The starting design was an 89-residue helical minibinder, modelled against sirohydrochlorin cobaltochelatase.

Target sequence: MTTSHQIILLAHGSSDPRWCETFEKLAAPTLSSVEHSAIAYMELAEPSLDAIISAGKANGTLNYTIVPLFLAAGRHLRKDVPAMIEQLESEHGVHIKLADPIGKNPQLGDAIRDVVLQELADTGS

Starting binder: MSEEEREDIRDAIESLRILIEILRIFERAPGRVPKRFFEALSAMAASDLMEEAMEELRRILERRGGGEAAEARREVEELVRKLEERLRQ

Here is the predicted structure of the unmutated complex.
Amino acid sequence: MTTSHQIILLAHGSSDPRWCETFEKLAAPTLSSVEHSAIAYMELAEPSLDAIISAGKANGTLNYTIVPLFLAAGRHLRKDVPAMIEQLESEHGVHIKLADPIGKNPQLGDAIRDVVLQELADTGS
Amino acid sequence: MSEEEREDIRDAIESLRILIEILRIFERAPGRVPKRFFEALSAMAASDLMEEAMEELRRILERRGGGEAAEARREVEELVRKLEERLRQ
Repeated sequence: MTTSHQIILLAHGSSDPRWCETFEKLAAPTLSSVEHSAIAYMELAEPSLDAIISAGKANGTLNYTIVPLFLAAGRHLRKDVPAMIEQLESEHGVHIKLADPIGKNPQLGDAIRDVVLQELADTGS
Repeated sequence: MSEEEREDIRDAIESLRILIEILRIFERAPGRVPKRFFEALSAMAASDLMEEAMEELRRILERRGGGEAAEARREVEELVRKLEERLRQ
């Protein structure tokens, strides 16, 4: 194994498959272009964070970065996810970094600009 | 109400304020919110309260003449005001 790091895009999860399908479409550019990237759900959908880390550990990956696809930090990022990380690090003997949520990333503004530019191009030629 | 409920309300307000700023951008150009972009934002809901808020906003954006970012922004601002009032109880 030559990889030492896996990226995990994290969503809350939903029992409504339309929400999960939308998240998967949002994640698709990352999954197709970033080697050793995966999606995970906190609850209500598969794969779970534990499933991703268990599989990665079995393949020798010891370092992980979780990128939460949330607009704001909230209770999940202040409390629930850090607690899950602590337990997973202890249980699997891995190191997990938690990134800021996408909603706090200034690059979201760049994405919005690109969407606006696309809409303007579609109406004018 | 419980402290957990208060935390959920505060978290929703933070998310909705970010949404307001996004809507202000679309309000300037093109004036409408593209449906696929709104669906992507909805996938980032991190609580039942946020899911309910996004579903209500979806109904507003789908009305006849819908998708107007200014109308959506005003409705989200009103929701924030109501949530802030609940925190003061």

On binder helix 1, the acidic E4, E7, D8 and D11 gathered around target R75 and R78. Further along, binder I18 lay against target L71 and A72, while I22, I25 and F26 covered a hydrophobic patch formed by target I112, V115 and V116. Binder P30 and P34, in the following loop, rested on target E119. Helix 2 added F37 to the hydrophobic patch and set M44 against target L69, F70 and L71, and both helices 2 and 3 met target W19.

Nothing was measured in a lab: the structures were predicted, and every effect was judged by computation.

## Round 1: S47N

S47N was favored by the calculation over the starting design. The serine, on helix 2, had no consistent partner, whereas the longer asparagine just reached target H12 and H76. Elsewhere, binder E7 and P34 gained contacts with target R78 and V115 respectively, and binder A46 lost its backbone hydrogen bond to target H76. The extra reach may have helped, though such light contact is a thin explanation. This design became the reference.

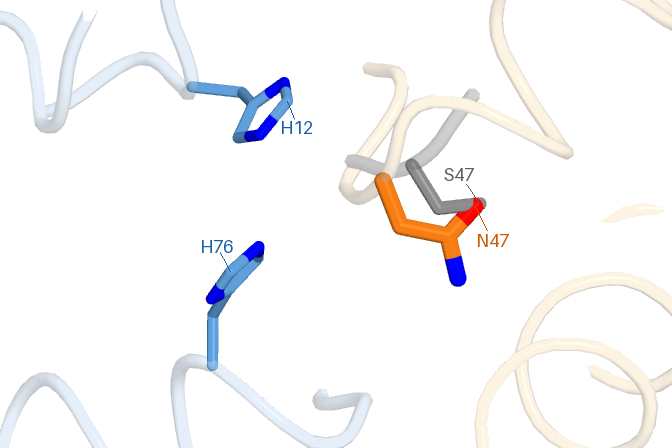
S47N beside target H12 and H76, with the old side chain in gray, the new one in orange and target residues in blue. Dashes in these pictures mark polar contacts in a single prediction; the description keeps to bonds found in a majority of the models.

## Round 2: E7D+F37L

E7D+F37L was predicted to be severely damaging. In the reference, binder E7 formed salt bridges with target R78 and K79, and F37 covered target I112 and V115. The mutant could not be placed reliably on the target. A shorter acid might have fallen short of its partners, and leucine might have covered less of the patch, but the two effects could not be separated.

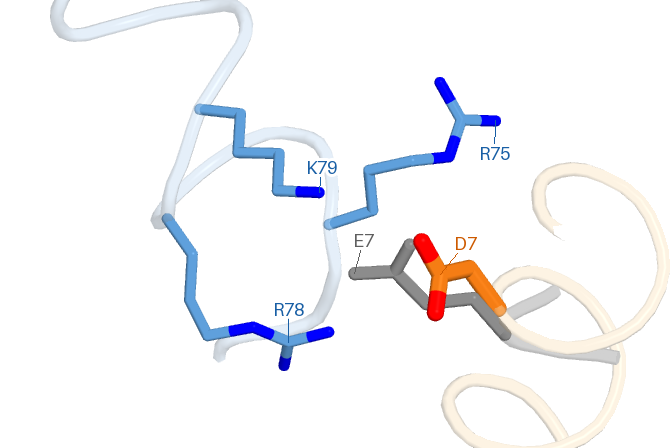
E7D with target R75, R78 and K79.

## Round 3: I22T+E39W

The calculation strongly disfavored I22T+E39W. Binder I22 had rested on target I112, and E39 had only grazed target T22. Again, no dependable binding arrangement emerged. A hydroxyl in a hydrophobic contact and a bulky indole in place of a flexible acid were both plausible causes, and neither mutation was kept.

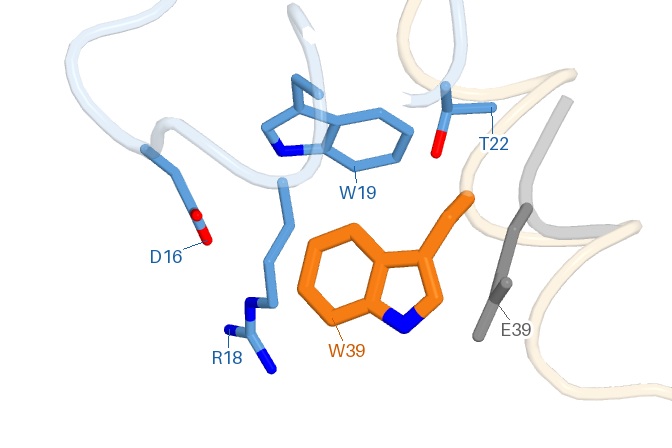
E39W with target D16, R18, W19 and T22.

## Round 4: M44L

M44L was computed to be highly favorable and entered the reference. Like methionine, leucine sat among target L26, L69, F70, L71 and I102, with a backbone-to-backbone hydrogen bond to L71. The gains appeared nearby: binder A46 met target W19, and binder N47 reached target A11 and hydrogen-bonded to the H12 backbone. The branched, less flexible leucine probably seated helix 2 better in this pocket, enough to outweigh the loss of binder E7's salt bridges.

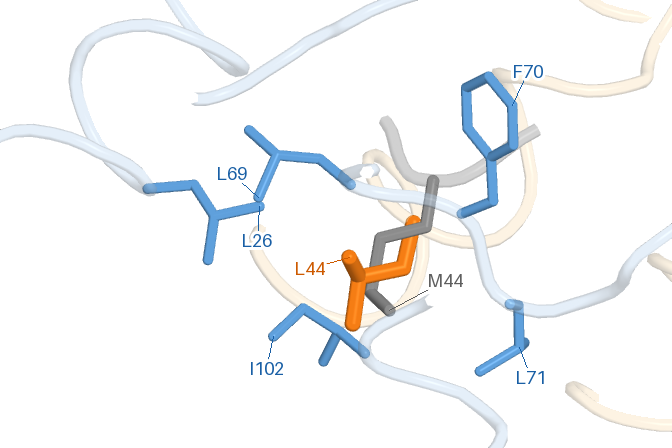
M44L among target L26, L69, F70, L71 and I102.

## Round 5: D48T+M54R

D48T+M54R was predicted to be advantageous, and both mutations were carried forward. Binder D48 had only brushed the target loop around A72, whereas threonine hydrogen-bonded to that residue's backbone. Binder R54 preserved methionine's packing and backbone hydrogen bond with target W19, and salt bridges from helix 1 to target R78 and K79 returned. A neutral hydrogen-bond donor may have suited the loop better than a carboxylate, but neither mutation was tested alone.

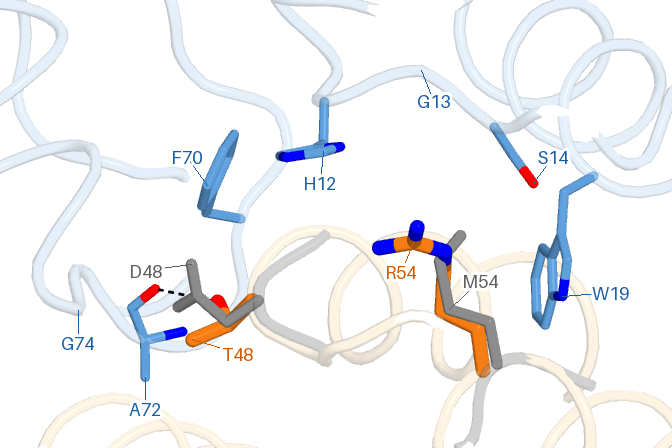
D48T+M54R with target H12, W19, F70, A72 and their neighbors.

## Round 6: P34V

P34V was strongly disfavored by the calculation. Proline had lain against target V115 and E119, while valine made no lasting contact. Binder R32 and V33 picked up target E119, but binder F26 came away from target V115 and V116. Proline restricts the backbone, so it likely held the loop in a shape that also supported the end of helix 1.

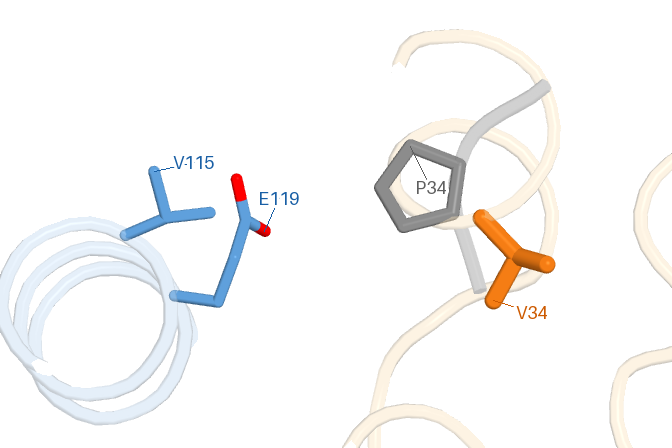
P34V with target V115 and E119.

## Round 7: E39D

E39D was predicted to be tolerated, without a gain, so the reference stood. Glutamate had touched target T22 and formed a salt bridge with K25; the shorter aspartate only skimmed T22. Either that bridge contributed little, or new contacts from binder R32 to target E119 and binder L61 to target W19 made up for it.

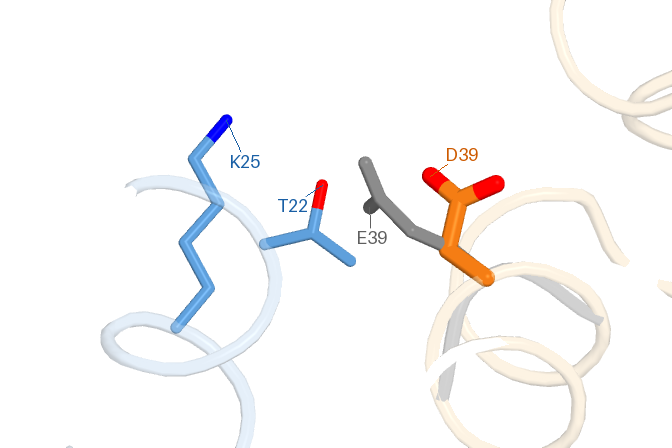
E39D with target T22 and K25.

## Round 8: L61K

L61K was computed to be unfavorable. The leucine, on helix 3, had no regular target partner, and lysine added a hydrogen bond to target T22. However, binder E62 lost its salt bridge to target R18, and binder E55 came close to the similarly charged target D16. The new bond may have come at the price of poorer charge pairing along the helix.

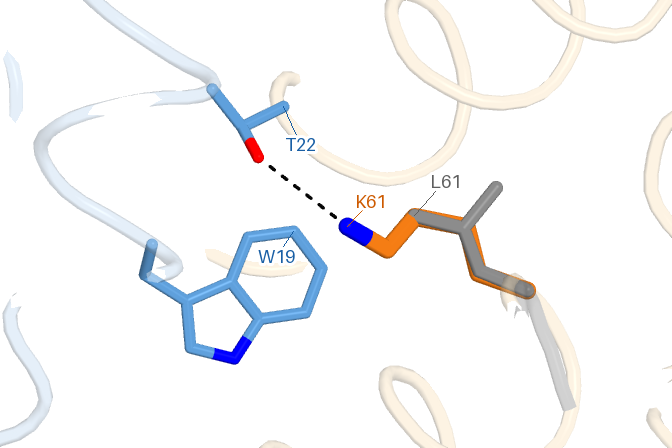
L61K with target W19 and T22.

## Round 9: N47S

N47S, a return to the starting residue, was computed to be neutral, and asparagine stayed. Serine kept the hydrogen bonds to the target H12 and L69 backbones and the contact with F70, but gave up packing on A11, H12 and F23. The contrast with round 1 suggested that context mattered: with L44, T48 and R54 in the binder, either small polar residue could apparently reach the target backbone.

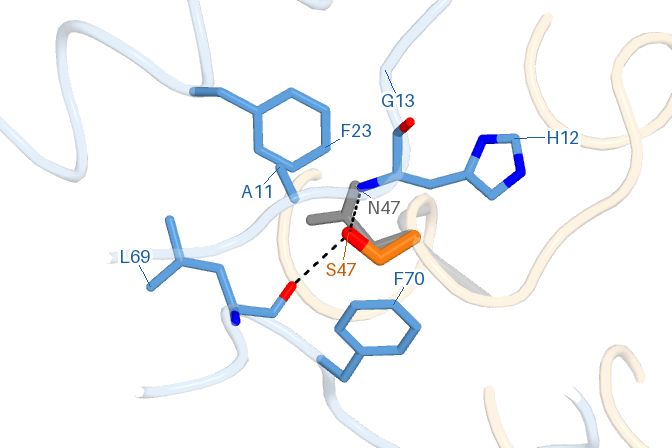
N47S with target A11, H12, G13, F23, L69 and F70.

## Round 10: F26W+E62R

F26W+E62R was predicted to be very damaging. Tryptophan retained target V115 and V116 but traded I112 for E119, perhaps because the larger ring fitted the patch poorly. Arginine at binder position 62 removed the salt bridge to target R18 and found no replacement partner. Binder L44 also lost target I102. Either the bulk or the charge reversal could have been responsible, and both were dropped.

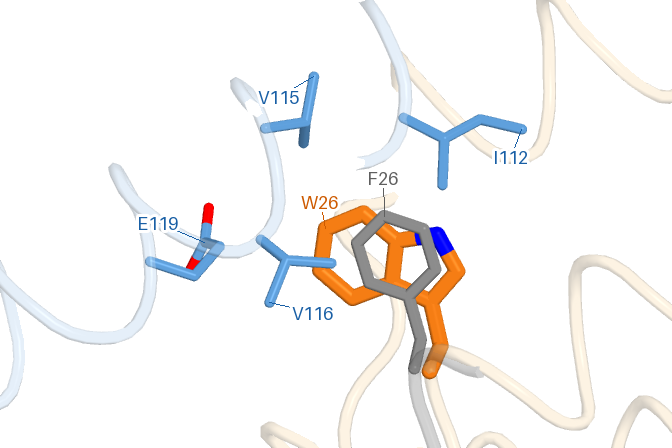
F26W with target I112, V115, V116 and E119.

## Round 11: D11N+P30H

The calculation disfavored D11N+P30H. Asparagine stayed against target G74 but lacked aspartate's salt bridge to R78 and hydrogen bond to the R75 backbone, consistent with that site preferring a negative charge. Histidine lost proline's contacts with target E119 and L120. Since both mutations removed interactions, the cost could not be assigned to one.

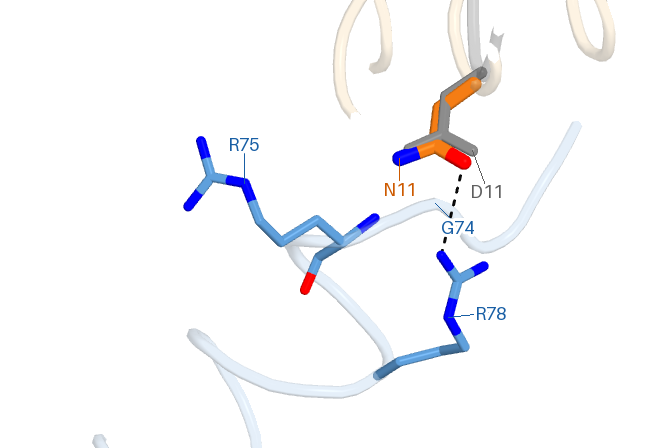
D11N with target G74, R75 and R78.

## Round 12: E14A

E14A was predicted to be tolerated, leaving the reference unchanged. Trimming the glutamate removed its contact with target A72 and altered no others. That contact involved no charge pairing and seemed to contribute little.

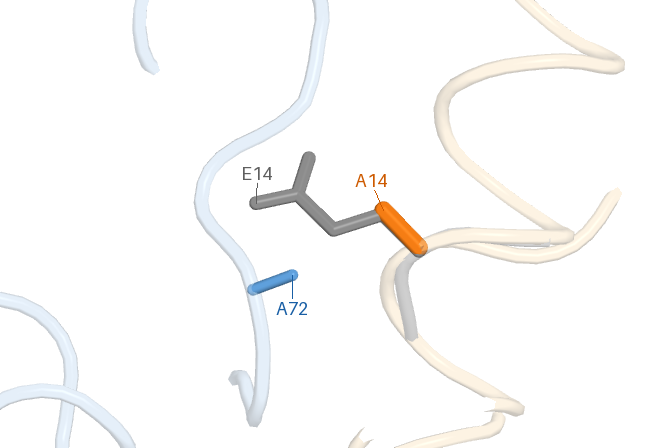
E14A with target A72.

## Round 13: F26L+N47Q

F26L+N47Q was computed to be unfavorable. Where phenylalanine had spanned target I112, V115 and V116, leucine only grazed V116, and binder I25 also lost I112. Glutamine kept the hydrogen bond to the target H12 backbone but not the one to L69, and binder T48 lost its bond to target A72. Thinner hydrophobic cover and an overlong amide could each have contributed.

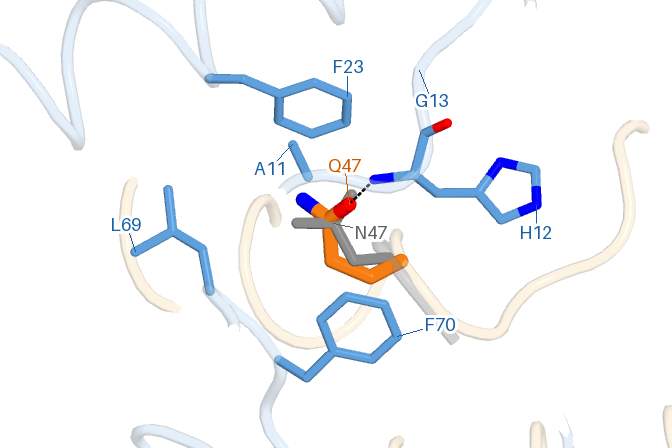
N47Q with target A11, H12, G13, F23, L69 and F70.

## Round 14: N47H

N47H was heavily disfavored by the calculation. Histidine still touched target H12 and F70, but it hydrogen-bonded to the A72 backbone instead of those of H12 and L69. Binder L44 and A46 also lost target I102 and F23 respectively. Together with the serine and glutamine results, this suggested a tight site in which a rigid ring could not make the same bonds and unsettled helix 2.

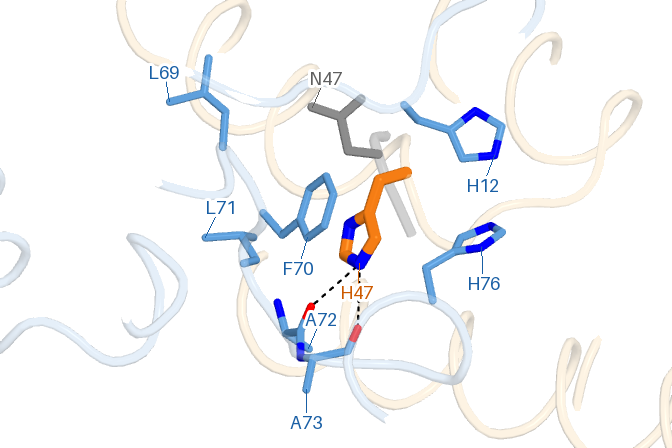
N47H with target H12, L69, F70, A72 and nearby residues.

## Round 15: D11Y+L44Y

D11Y+L44Y was predicted to be highly damaging. Binder Y11 lay on target G74 and R75 without aspartate's salt bridge or hydrogen bond, and binder E7 lost its bridge to target R78. Binder Y44 kept all of leucine's partners, so its contacts showed no obvious fault. A large, hydroxyl-bearing ring might have strained that hydrophobic pocket, but the lost charge pairs could equally have explained the result.

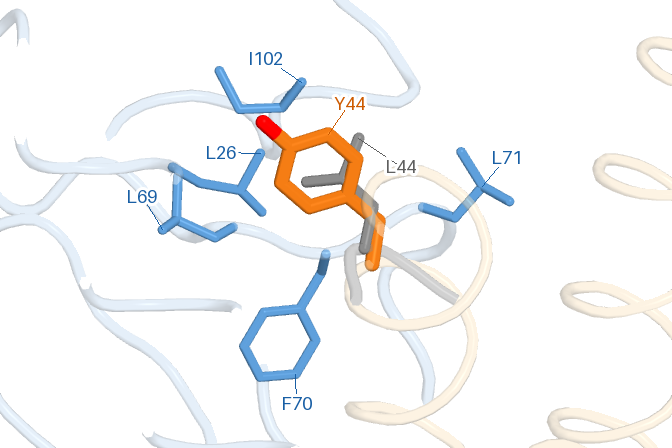
L44Y among target L26, L69, F70, L71 and I102.

## Round 16: P30S+S42V

P30S+S42V was computed to be about neutral and was not adopted. Serine held target E119 and L120 more lightly than proline had, while valine firmed up a glancing contact with target W19. Meanwhile, binder R54 lost its hydrogen bond to that tryptophan, and binder L57 lost its packing there. Gains and losses may have cancelled, or all may have been minor.

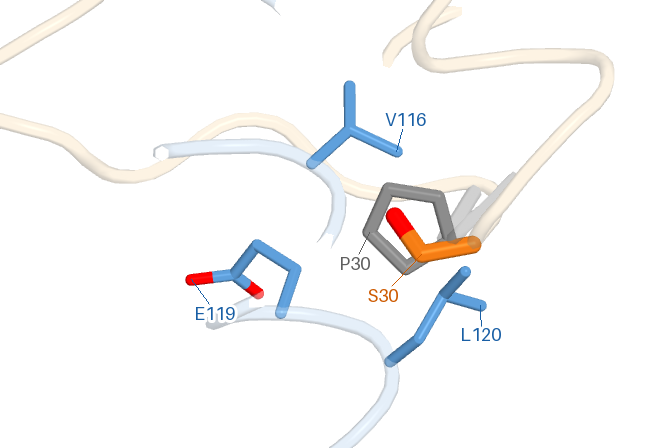
P30S with target V116, E119 and L120.

## Round 17: R36M

R36M was neither favored nor disfavored by the calculation, so arginine remained. Neither side chain engaged the target consistently, which probably explained the indifference. A new hydrogen bond from binder E39 to target T22 brought no evident benefit.

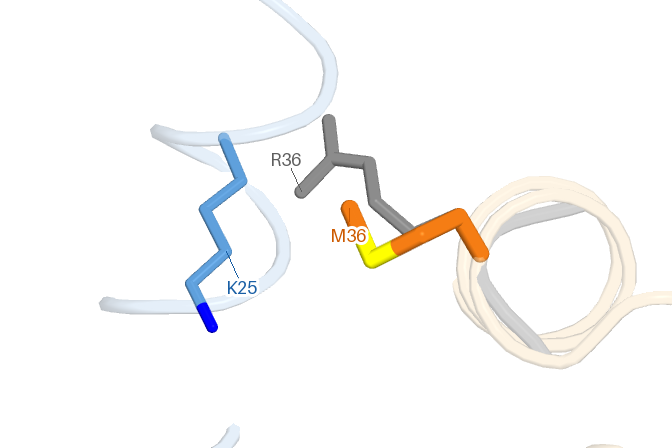
R36M with target K25.

## Round 18: E51D

E51D was predicted to be tolerated but offered no advantage. Glutamate had hydrogen-bonded to target S15, and the shorter aspartate made no persistent contact, suggesting that this bond was dispensable.

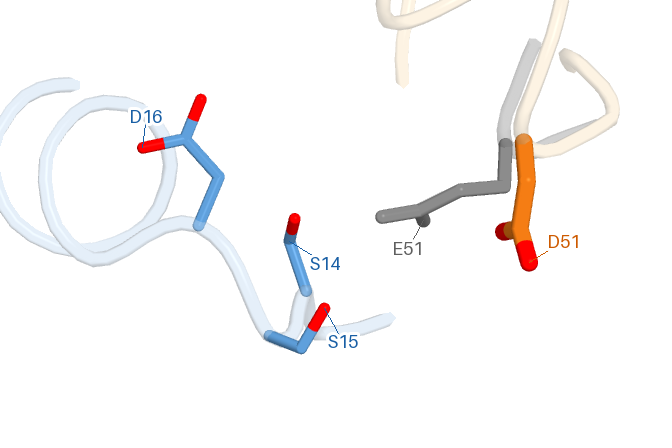
E51D with target S14, S15 and D16.

## The resulting design

The best design carried M44L+S47N+D48T+M54R and was strongly favored over the start, with a confidently predicted interface.

Final binder: MSEEEREDIRDAIESLRILIEILRIFERAPGRVPKRFFEALSALAANTLMEEAREELRRILERRGGGEAAEARREVEELVRKLEERLRQ

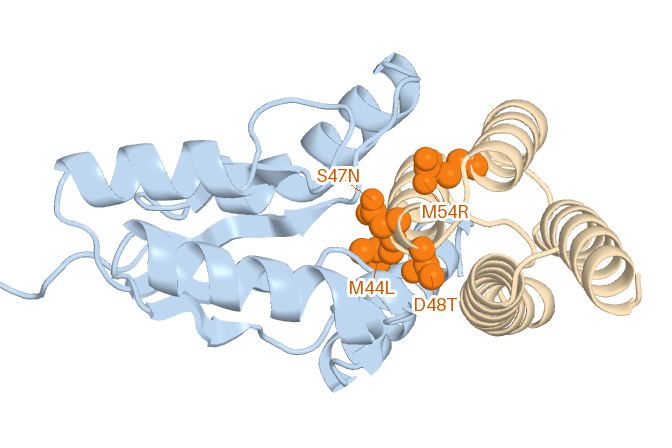
The final complex, with the target in pale blue, the binder in pale orange and the side chains of M44L+S47N+D48T+M54R as orange spheres.

On binder helix 2, the predictions favored leucine at 44, in the hydrophobic pocket of target L26, L69, F70, L71 and I102. Beside it, they favored asparagine or serine at 47, bonding to the target H12 and L69 backbones. Binder T48 against the target A72 backbone and binder R54 against target W19 were favored as a pair.

Around target I112, V115 and V116, the predictions supported keeping binder P34. They also leaned toward retaining binder I22, F26 and F37 there, and the acids E7 and D11 opposite target R75, R78 and K79, though that evidence came only from double mutants.

The clearest things to avoid were histidine at binder position 47 and valine at 34, followed by lysine at 61. Positions 14, 36, 39 and 51 accepted the single mutations tried, but the predictions gave no reason to prefer them.